# A helical minibinder against a Rap1a/Tai family immunity protein

The surface that the binder covered on this Rap1a/Tai family immunity protein, from Enterobacterales, was largely helical. Along its central helix, glycines, alanines and small polar residues lay among aromatic side chains, and nearby loops carried acidic groups.

Target sequence: MKRLIFAVALSVVTFHCSAYDGNDLYTWAKEYKNDSDGRYVQQGFYMGYVTASASYTEIQGRICPPQHTKNEQYFDIVYAYLKDHPATRTDDALIIIEKSLMEVWPCRKP

Starting binder, 71 residues: SKLLKFMNSKEFKKFFAYMMYNFLNKPGGPSEDEILELLKSLDFDEKDREKMFFAFMGFLEFFEEIKRRSS

Co-folded model of the target and the binder:
């Protein structure tokens, strides 16, 4: 009985867990920000993950960045948010990216 | 850097839009071979090529995540 309850609980947790959270994202973001020699996997993955997430968030109309925004601005904004809000690092990585970008580039909404 | 210049370029934005459209509307998205062919066509040193390869892995991971959440 306890083994079955544990198995069901582990399955539910695994099924509903985000692939990455703010702790994962911050680990990669630090390698990006420090331009760490030999840590190109984490740096690349950070830049790609944030670029895709930010682009999707913008297409959905959830952020309104100024014209001619550079990708490194997205990378730096997300990094700064993670650095300054350690308590939020257990949140879903995609939610953190959206929140950090919405804070600086909100869309004016009716 | 050359990497950041590419990521801010029109060429990248077109390829990224192609990837997003194909991934969201087709199974699988771009193949590893398609990514490697693009990387061969770019004038990067080994450091920037490795970073860009894993940037593509980050794109694909995001698209997988969105697809999973939409199902």
């Amino acid at each position: 009985m306890k083994r079955l309850i544990f198995a069901v609980a582990l399955s539910v947790v695994t099924f509903h867990c985000s692939a990455y959270d703010g702790n994962d994202l911050y680990t990669w973001a630090k390698e990006y920000k420090n331009d760490s020699d030999g840590r190109y996997v984490q740096q690349g993955f950070y830049m790609g993950y944030v670029t895709a997430s930010a682009s999707y968030t913008e297409i959905q109309g959830r952020i309104c960045p100024p014209q001619h925004t550079k990708n490194e601005q997205y990378f730096d904004i997300v990094y700064a948010y993670l650095k300054d809000h350690p308590a939020t690092r257990t949140d879903d990585a995609l939610i953190i990216i959206e929140k950090s970008l919405m804070e600086v580039w909100p869309c004016r909404k009716p | 850097s050359k990497l950041l210049k590419f990521m801010n370029s029109k060429e990248f934005k077109k390829f990224f839009a192609y990837m997003m459209y194909n991934f969201l509307n087709k199974p699988g998205g771009p193949s590893e071979d398609e990514i490697l062919e693009l990387l061969k066509s770019l004038d990067f040193d080994e450091k920037d090529r490795e970073k860009m390869f894993f940037a593509f892995m980050g794109f694909l991971e995001f698209f997988e995540e969105i697809k999973r959440r939409s199902s």

The binder's fourth helix ran along target residues Y40 to Y56. Its second helix met target T51, A52 and S55, and its first reached target M47 and K70 to E72. Below, target residues are labelled as such, and all others belong to the binder. Each variant was compared with the reference, meaning the best design up to that point. All structures, and all verdicts on whether binding rose, fell or held, came from computation rather than measurement.

1. With M20->R, F54->Y, A55->V and F62->L, the binder was predicted to bind the target more tightly. M20 had only grazed target I59, whereas arginine lay against it and hydrogen-bonded to target S55. In the fourth helix, V55 kept the backbone hydrogen bond to target G44 and added side-chain contact with target G44, M47 and G48. Y54 still covered target V41 and G44 and also reached target A9, while L62 gave up target Y56 and L94. Valine plausibly filled space left open by the glycines, although no single mutation could be credited. This variant became the reference.

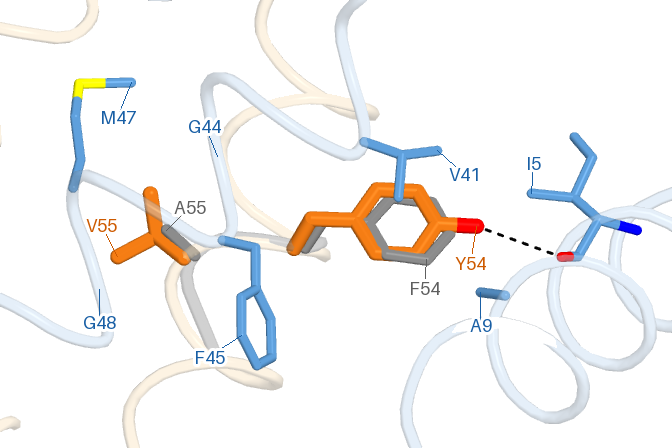
F54->Y and A55->V near target V41, G44, M47 and G48, with the old binder laid onto the new pose, old side chains in gray, new ones in orange and target residues in blue. Throughout, dashed lines are the polar contacts of just the one model drawn; the description keeps to bonds found in a majority of the models.

2. F59->A was likely an improvement, according to the prediction. The phenylalanine had rested on target G48 and T51, and alanine touched only the glycine. Since no contact was gained, the contacts alone did not explain the result. The ring may have been too bulky for a place where two helices came close. A59 was carried into the reference.

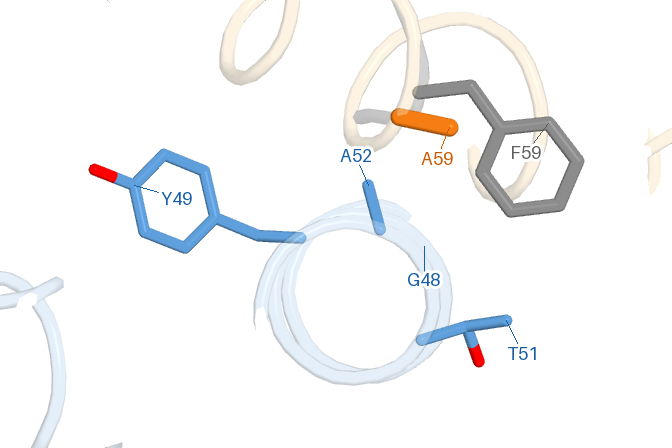
F59->A beside target G48, Y49, T51 and A52.

3. All told, the variant with F12->M, L24->F, D33->H and K51->Y was computed to bind far more weakly. K51 had formed a salt bridge with target D35 and a hydrogen bond with target Q43, but tyrosine only leaned on target Y40. M12 lost target T51, and neither F24 nor H33 made lasting contact. The hydrogen bonds from R20 and V55 also disappeared. Removing a positive charge beside an aspartate was a plausible cause, though it was not isolated. The reference was kept.

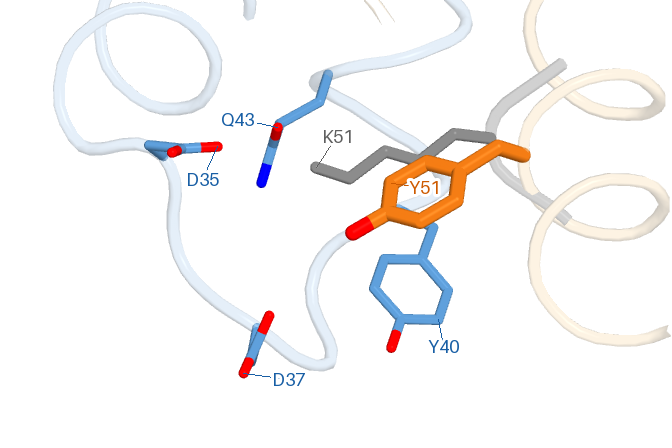
K51->Y among target D35, D37, Y40 and Q43.

4. When it came to M7->A with I66->T, predicted binding got much worse. In the first helix, A7 kept the backbone hydrogen bond to target N71 and still touched target F75, but no longer reached target M47. T66 met target Y56, as isoleucine had. The binder shifted on the target, and K51 lost its links to target D35 and Q43. Shrinking hydrophobic side chains at separate ends of the site may have unseated the binder, and neither mutation was retained.

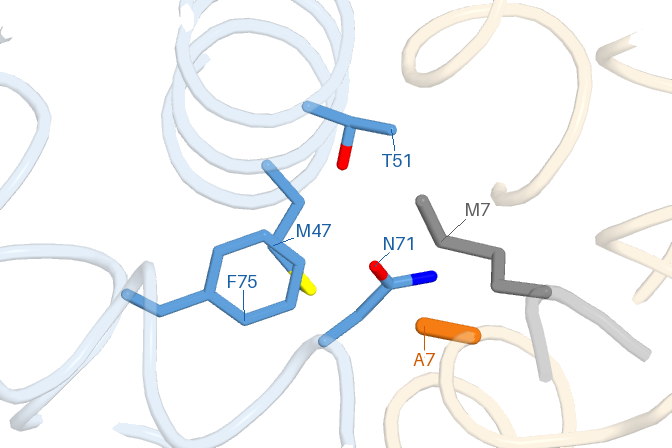
M7->A near target M47, T51, N71 and F75.

5. The F16->L variant's affinity was estimated to be close to that of the reference. From the second helix, leucine still covered target T51 and A52 but fell short of target S55. Small gains and losses occurred elsewhere, with M7 reaching target T51 and R20 leaving target I59. An aliphatic side chain seemed to serve this patch as well as a ring. The reference kept F16.

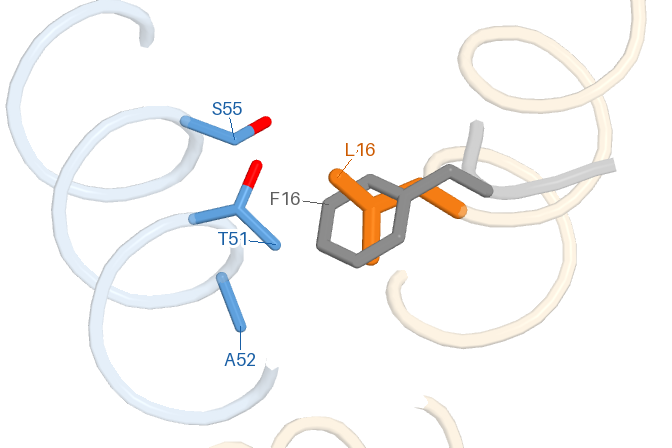
F16->L against target T51, A52 and S55.

6. With E61->F, the binder appeared in the model to bind just as tightly. Glutamate, in the fourth helix, had lain against target V12, Y20 and F45. Phenylalanine kept the aromatic neighbors and exchanged target V12 for V13. Neither a charge nor a ring seemed to have the advantage here, and E61 stayed.

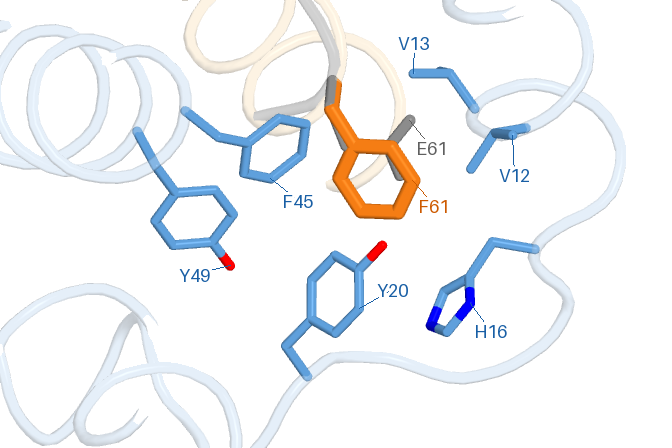
E61->F near target V12, V13, Y20 and F45.

7. Together, F16->L, R49->K, G58->A and E61->P were predicted to be a severe setback. No reliable bound arrangement emerged, so the new contacts could not be read. Beforehand, R49 had made no lasting contact and G58 had only brushed target F45, G48 and Y49, while F16->L had been tolerated alone. Proline was the chief suspect, because it lacks a backbone NH and tends to distort a helix, here the one forming most of the interface. The reference was unchanged.

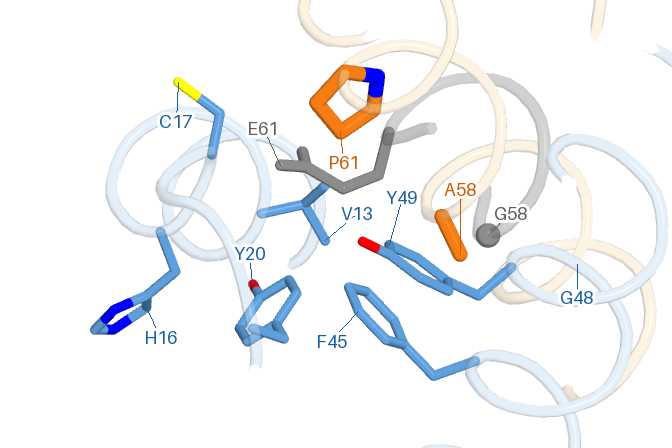
E61->P and G58->A, with target Y20, F45, G48 and Y49.

8. Overall, the variant with F23->V and G58->A was computed to bind more strongly. Position 23 stayed clear of the target before and after. The methyl group of A58 settled against target F45, G48 and Y49, which glycine had scarcely reached. E61 gained a hydrogen bond to target Y20 and I66 met target L94, while A59 left target G48 and E65 lost a hydrogen bond to target Y49. Alanine may have both filled a gap and steadied the helix, although an indirect effect of V23 could not be excluded. Both mutations entered the reference, and the result strengthened the suspicion against proline in variant 7.

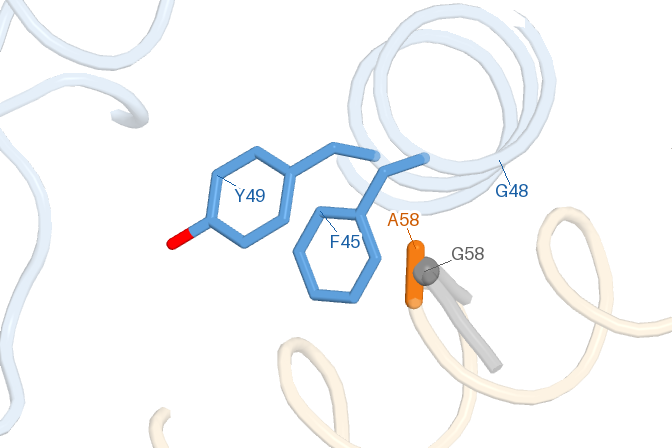
G58->A facing target F45, G48 and Y49.

9. For F16->L paired with E50->I, predicted binding stayed where it was. Leucine again held target T51 and A52 without target S55, and M7 again reached target T51. Near the start of the fourth helix, I50 lay against target Y40 as glutamate had, suggesting that this contact did not depend on charge. Neither mutation was adopted.

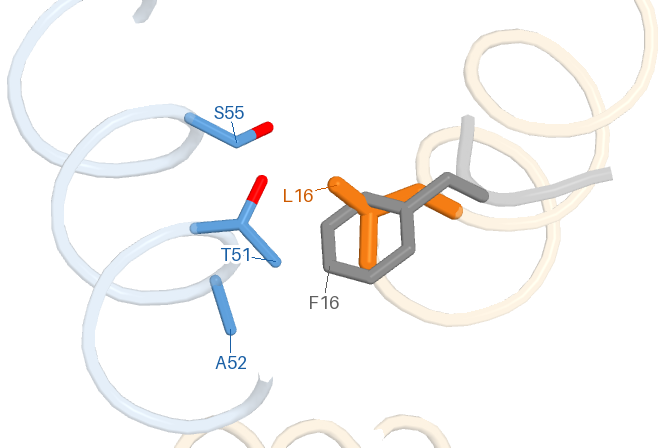
F16->L beside target T51, A52 and S55.

10. The estimated affinity of the Y54->W variant was about that of the reference. Tryptophan covered target V41 and G44, just as tyrosine had. The exposed backbone of a glycine can accommodate a flat ring, but the larger ring found no further partner. Y54 remained.

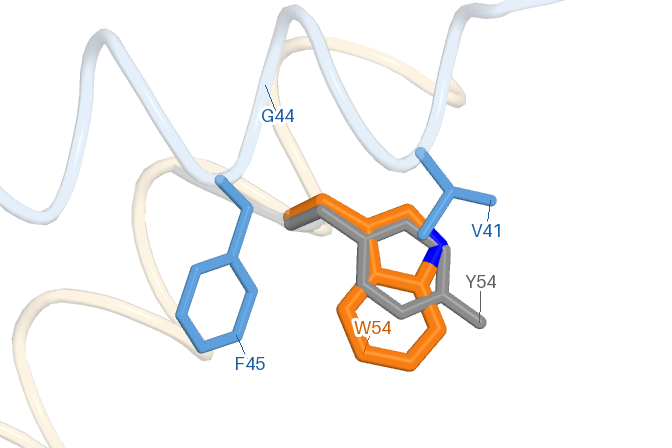
Y54->W over target V41, G44 and F45.

11. With E61->D, the binder was expected to hold the target equally well. The shorter acid preserved the hydrogen bond to target Y20 but lost the close packing against it. Taken with the phenylalanine of variant 6, this suggested a position tolerant of different sizes and polarities. The reference kept glutamate.

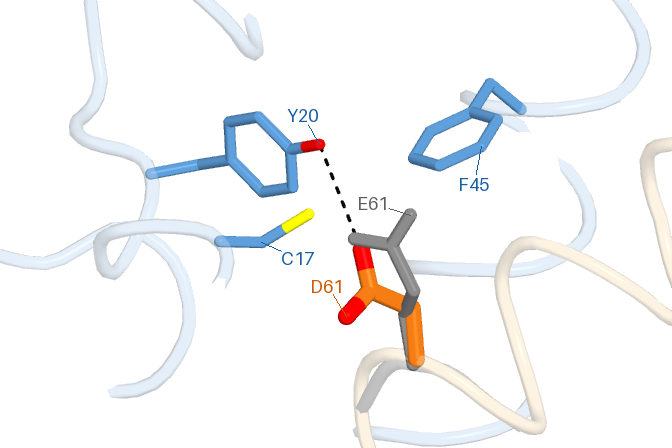
E61->D near target C17, Y20 and F45.

12. The combination of L4->F, F12->M, R20->N and L62->F was likely a setback, by the computed comparison. Both new rings broadened their contacts: F4 added target Y32, M47 and E72, and F62 regained target Y56 and L94. However, M12 lost target T51 and N20 lost the hydrogen bond to target S55. F16, L24 and I66 also gave up contacts with target S55, Y56 and L94, respectively. The losses around the second helix may have outweighed the gains. F12->M had now appeared in two variants predicted to be weaker, though never alone. The reference stood.

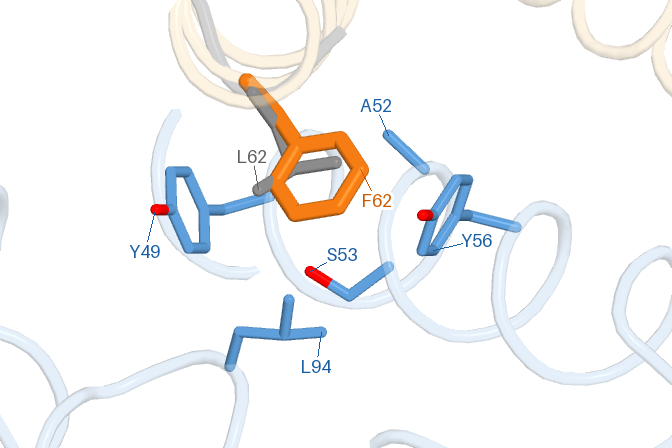
L62->F among target Y49, A52, S53, Y56 and L94.

13. On balance, the E50->K variant was predicted to bind no differently. Lysine rested against target Y40 as glutamate had. That a charge reversal mattered so little suggested that the tyrosine mainly met the carbon portion of the side chain. E50 was retained.

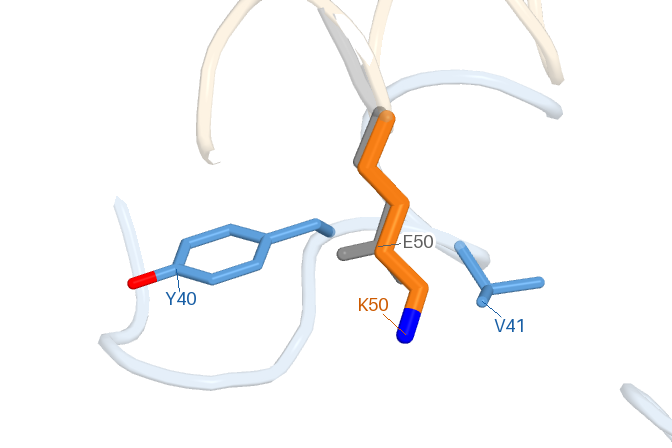
E50->K next to target Y40 and V41.

14. As for L62->A with R68->D, computed binding held steady. Alanine kept target Y49 but withdrew from target A52 and S53, and D68 lost the faint contact that arginine had made with target F15. E65 replaced I66 against target L94, and R20 lost its hydrogen bond to target S55. Apparently neither that bond nor bulk at position 62 was indispensable. The reference did not change.

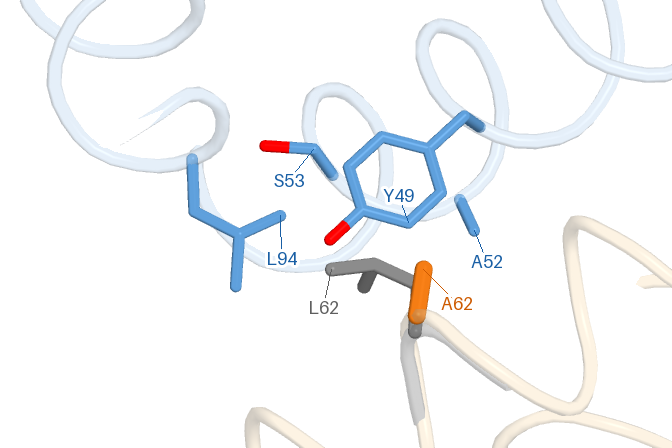
L62->A near target Y49, A52, S53 and L94.

15. The L4->K variant's affinity was estimated to match that of the reference. In the first helix, leucine had touched target F75. Lysine lay against target E72 instead, without forming a salt bridge. One peripheral contact seemed to have replaced another of similar worth, and L4 stayed.

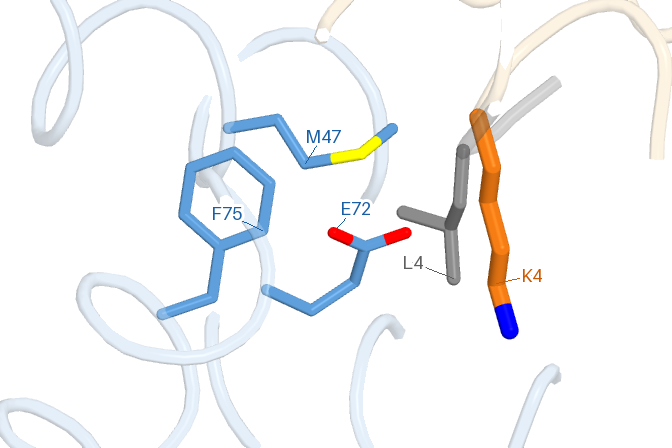
L4->K near target M47, E72 and F75.

16. With E50->I alone, the binder was modelled as binding just as tightly. Isoleucine preserved the contact with target Y40 and added nothing. Acidic, basic and hydrophobic side chains had thus all served about equally at this position, and the reference kept E50.

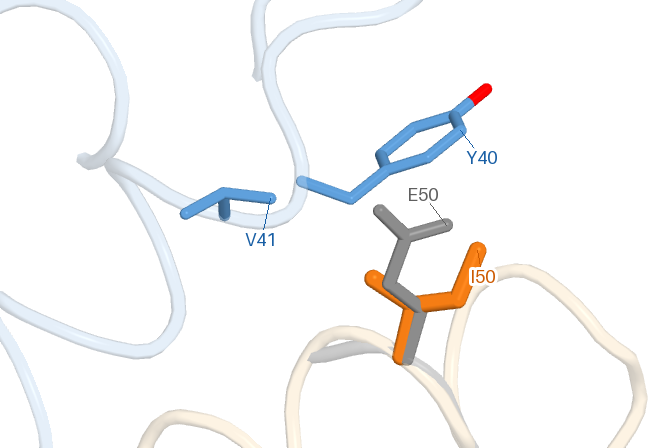
E50->I beside target Y40 and V41.

17. L4->M with V55->M was likely a wash in predicted binding. M4 extended from target F75 to target Y32 and E72. M55 covered target G44, M47 and G48 as valine had, but the backbone hydrogen bond to the glycine was lost. Y54 gained target F45 and A59 regained target G48, while M7 left target M47 and A58 left target Y49. The longer side chains seemed to redistribute the packing without improving it, and neither was kept.

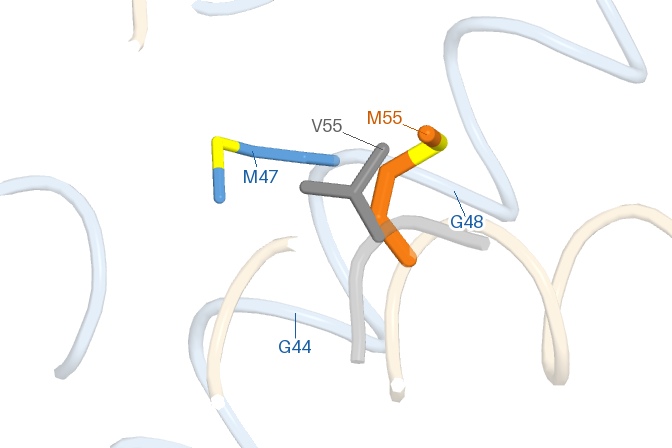
V55->M against target G44, M47 and G48.

The best design was variant 8, which carried M20->R, F23->V, F54->Y, A55->V, G58->A, F59->A and F62->L. It was predicted to bind far better than the starting binder, with a confidently modelled interface.

Final sequence: SKLLKFMNSKEFKKFFAYMRYNVLNKPGGPSEDEILELLKSLDFDEKDREKMFYVFMAALELFEEIKRRSS

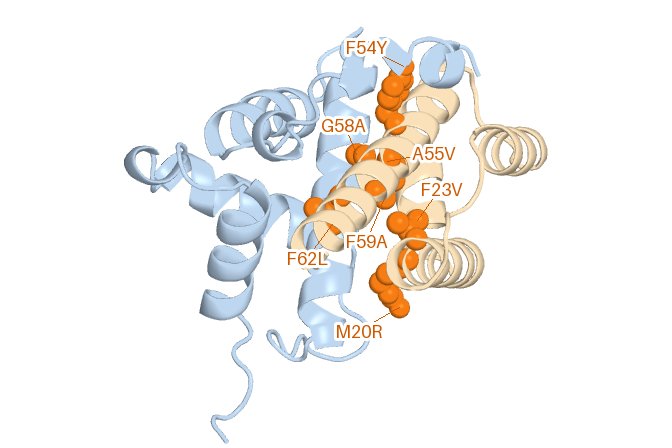
The whole final complex, with the target in pale blue, the binder in pale orange and the side chains that differ from the start as orange spheres.

The predictions favored an unbroken fourth helix fitted closely over target G44 and G48, with an aromatic residue at 54, valine or methionine at 55, and alanine at 58 and 59. Of the adopted mutations, only F59->A was shown to help by itself. Around this center, the favored designs kept K51 paired with target D35 and Q43, M7 near target M47 and F75, F12 on target T51, and I66 on target Y56. The case for those residues came from combined mutations and was less certain. Position 16 accepted phenylalanine or leucine over target T51 and A52. The hydrogen bonds from N8 to target N71 and E72, and the salt bridge from R69 to target D92, were present at both start and finish but were never probed directly.

Positions 4, 50, 61 and 62 tolerated varied side chains, and wider contact did not by itself raise predicted affinity. The predictions argued against a bulky ring at 59 and, more tentatively, against proline in the fourth helix, loss of the lysine at 51, methionine at 12, and shrinking M7 and I66 together.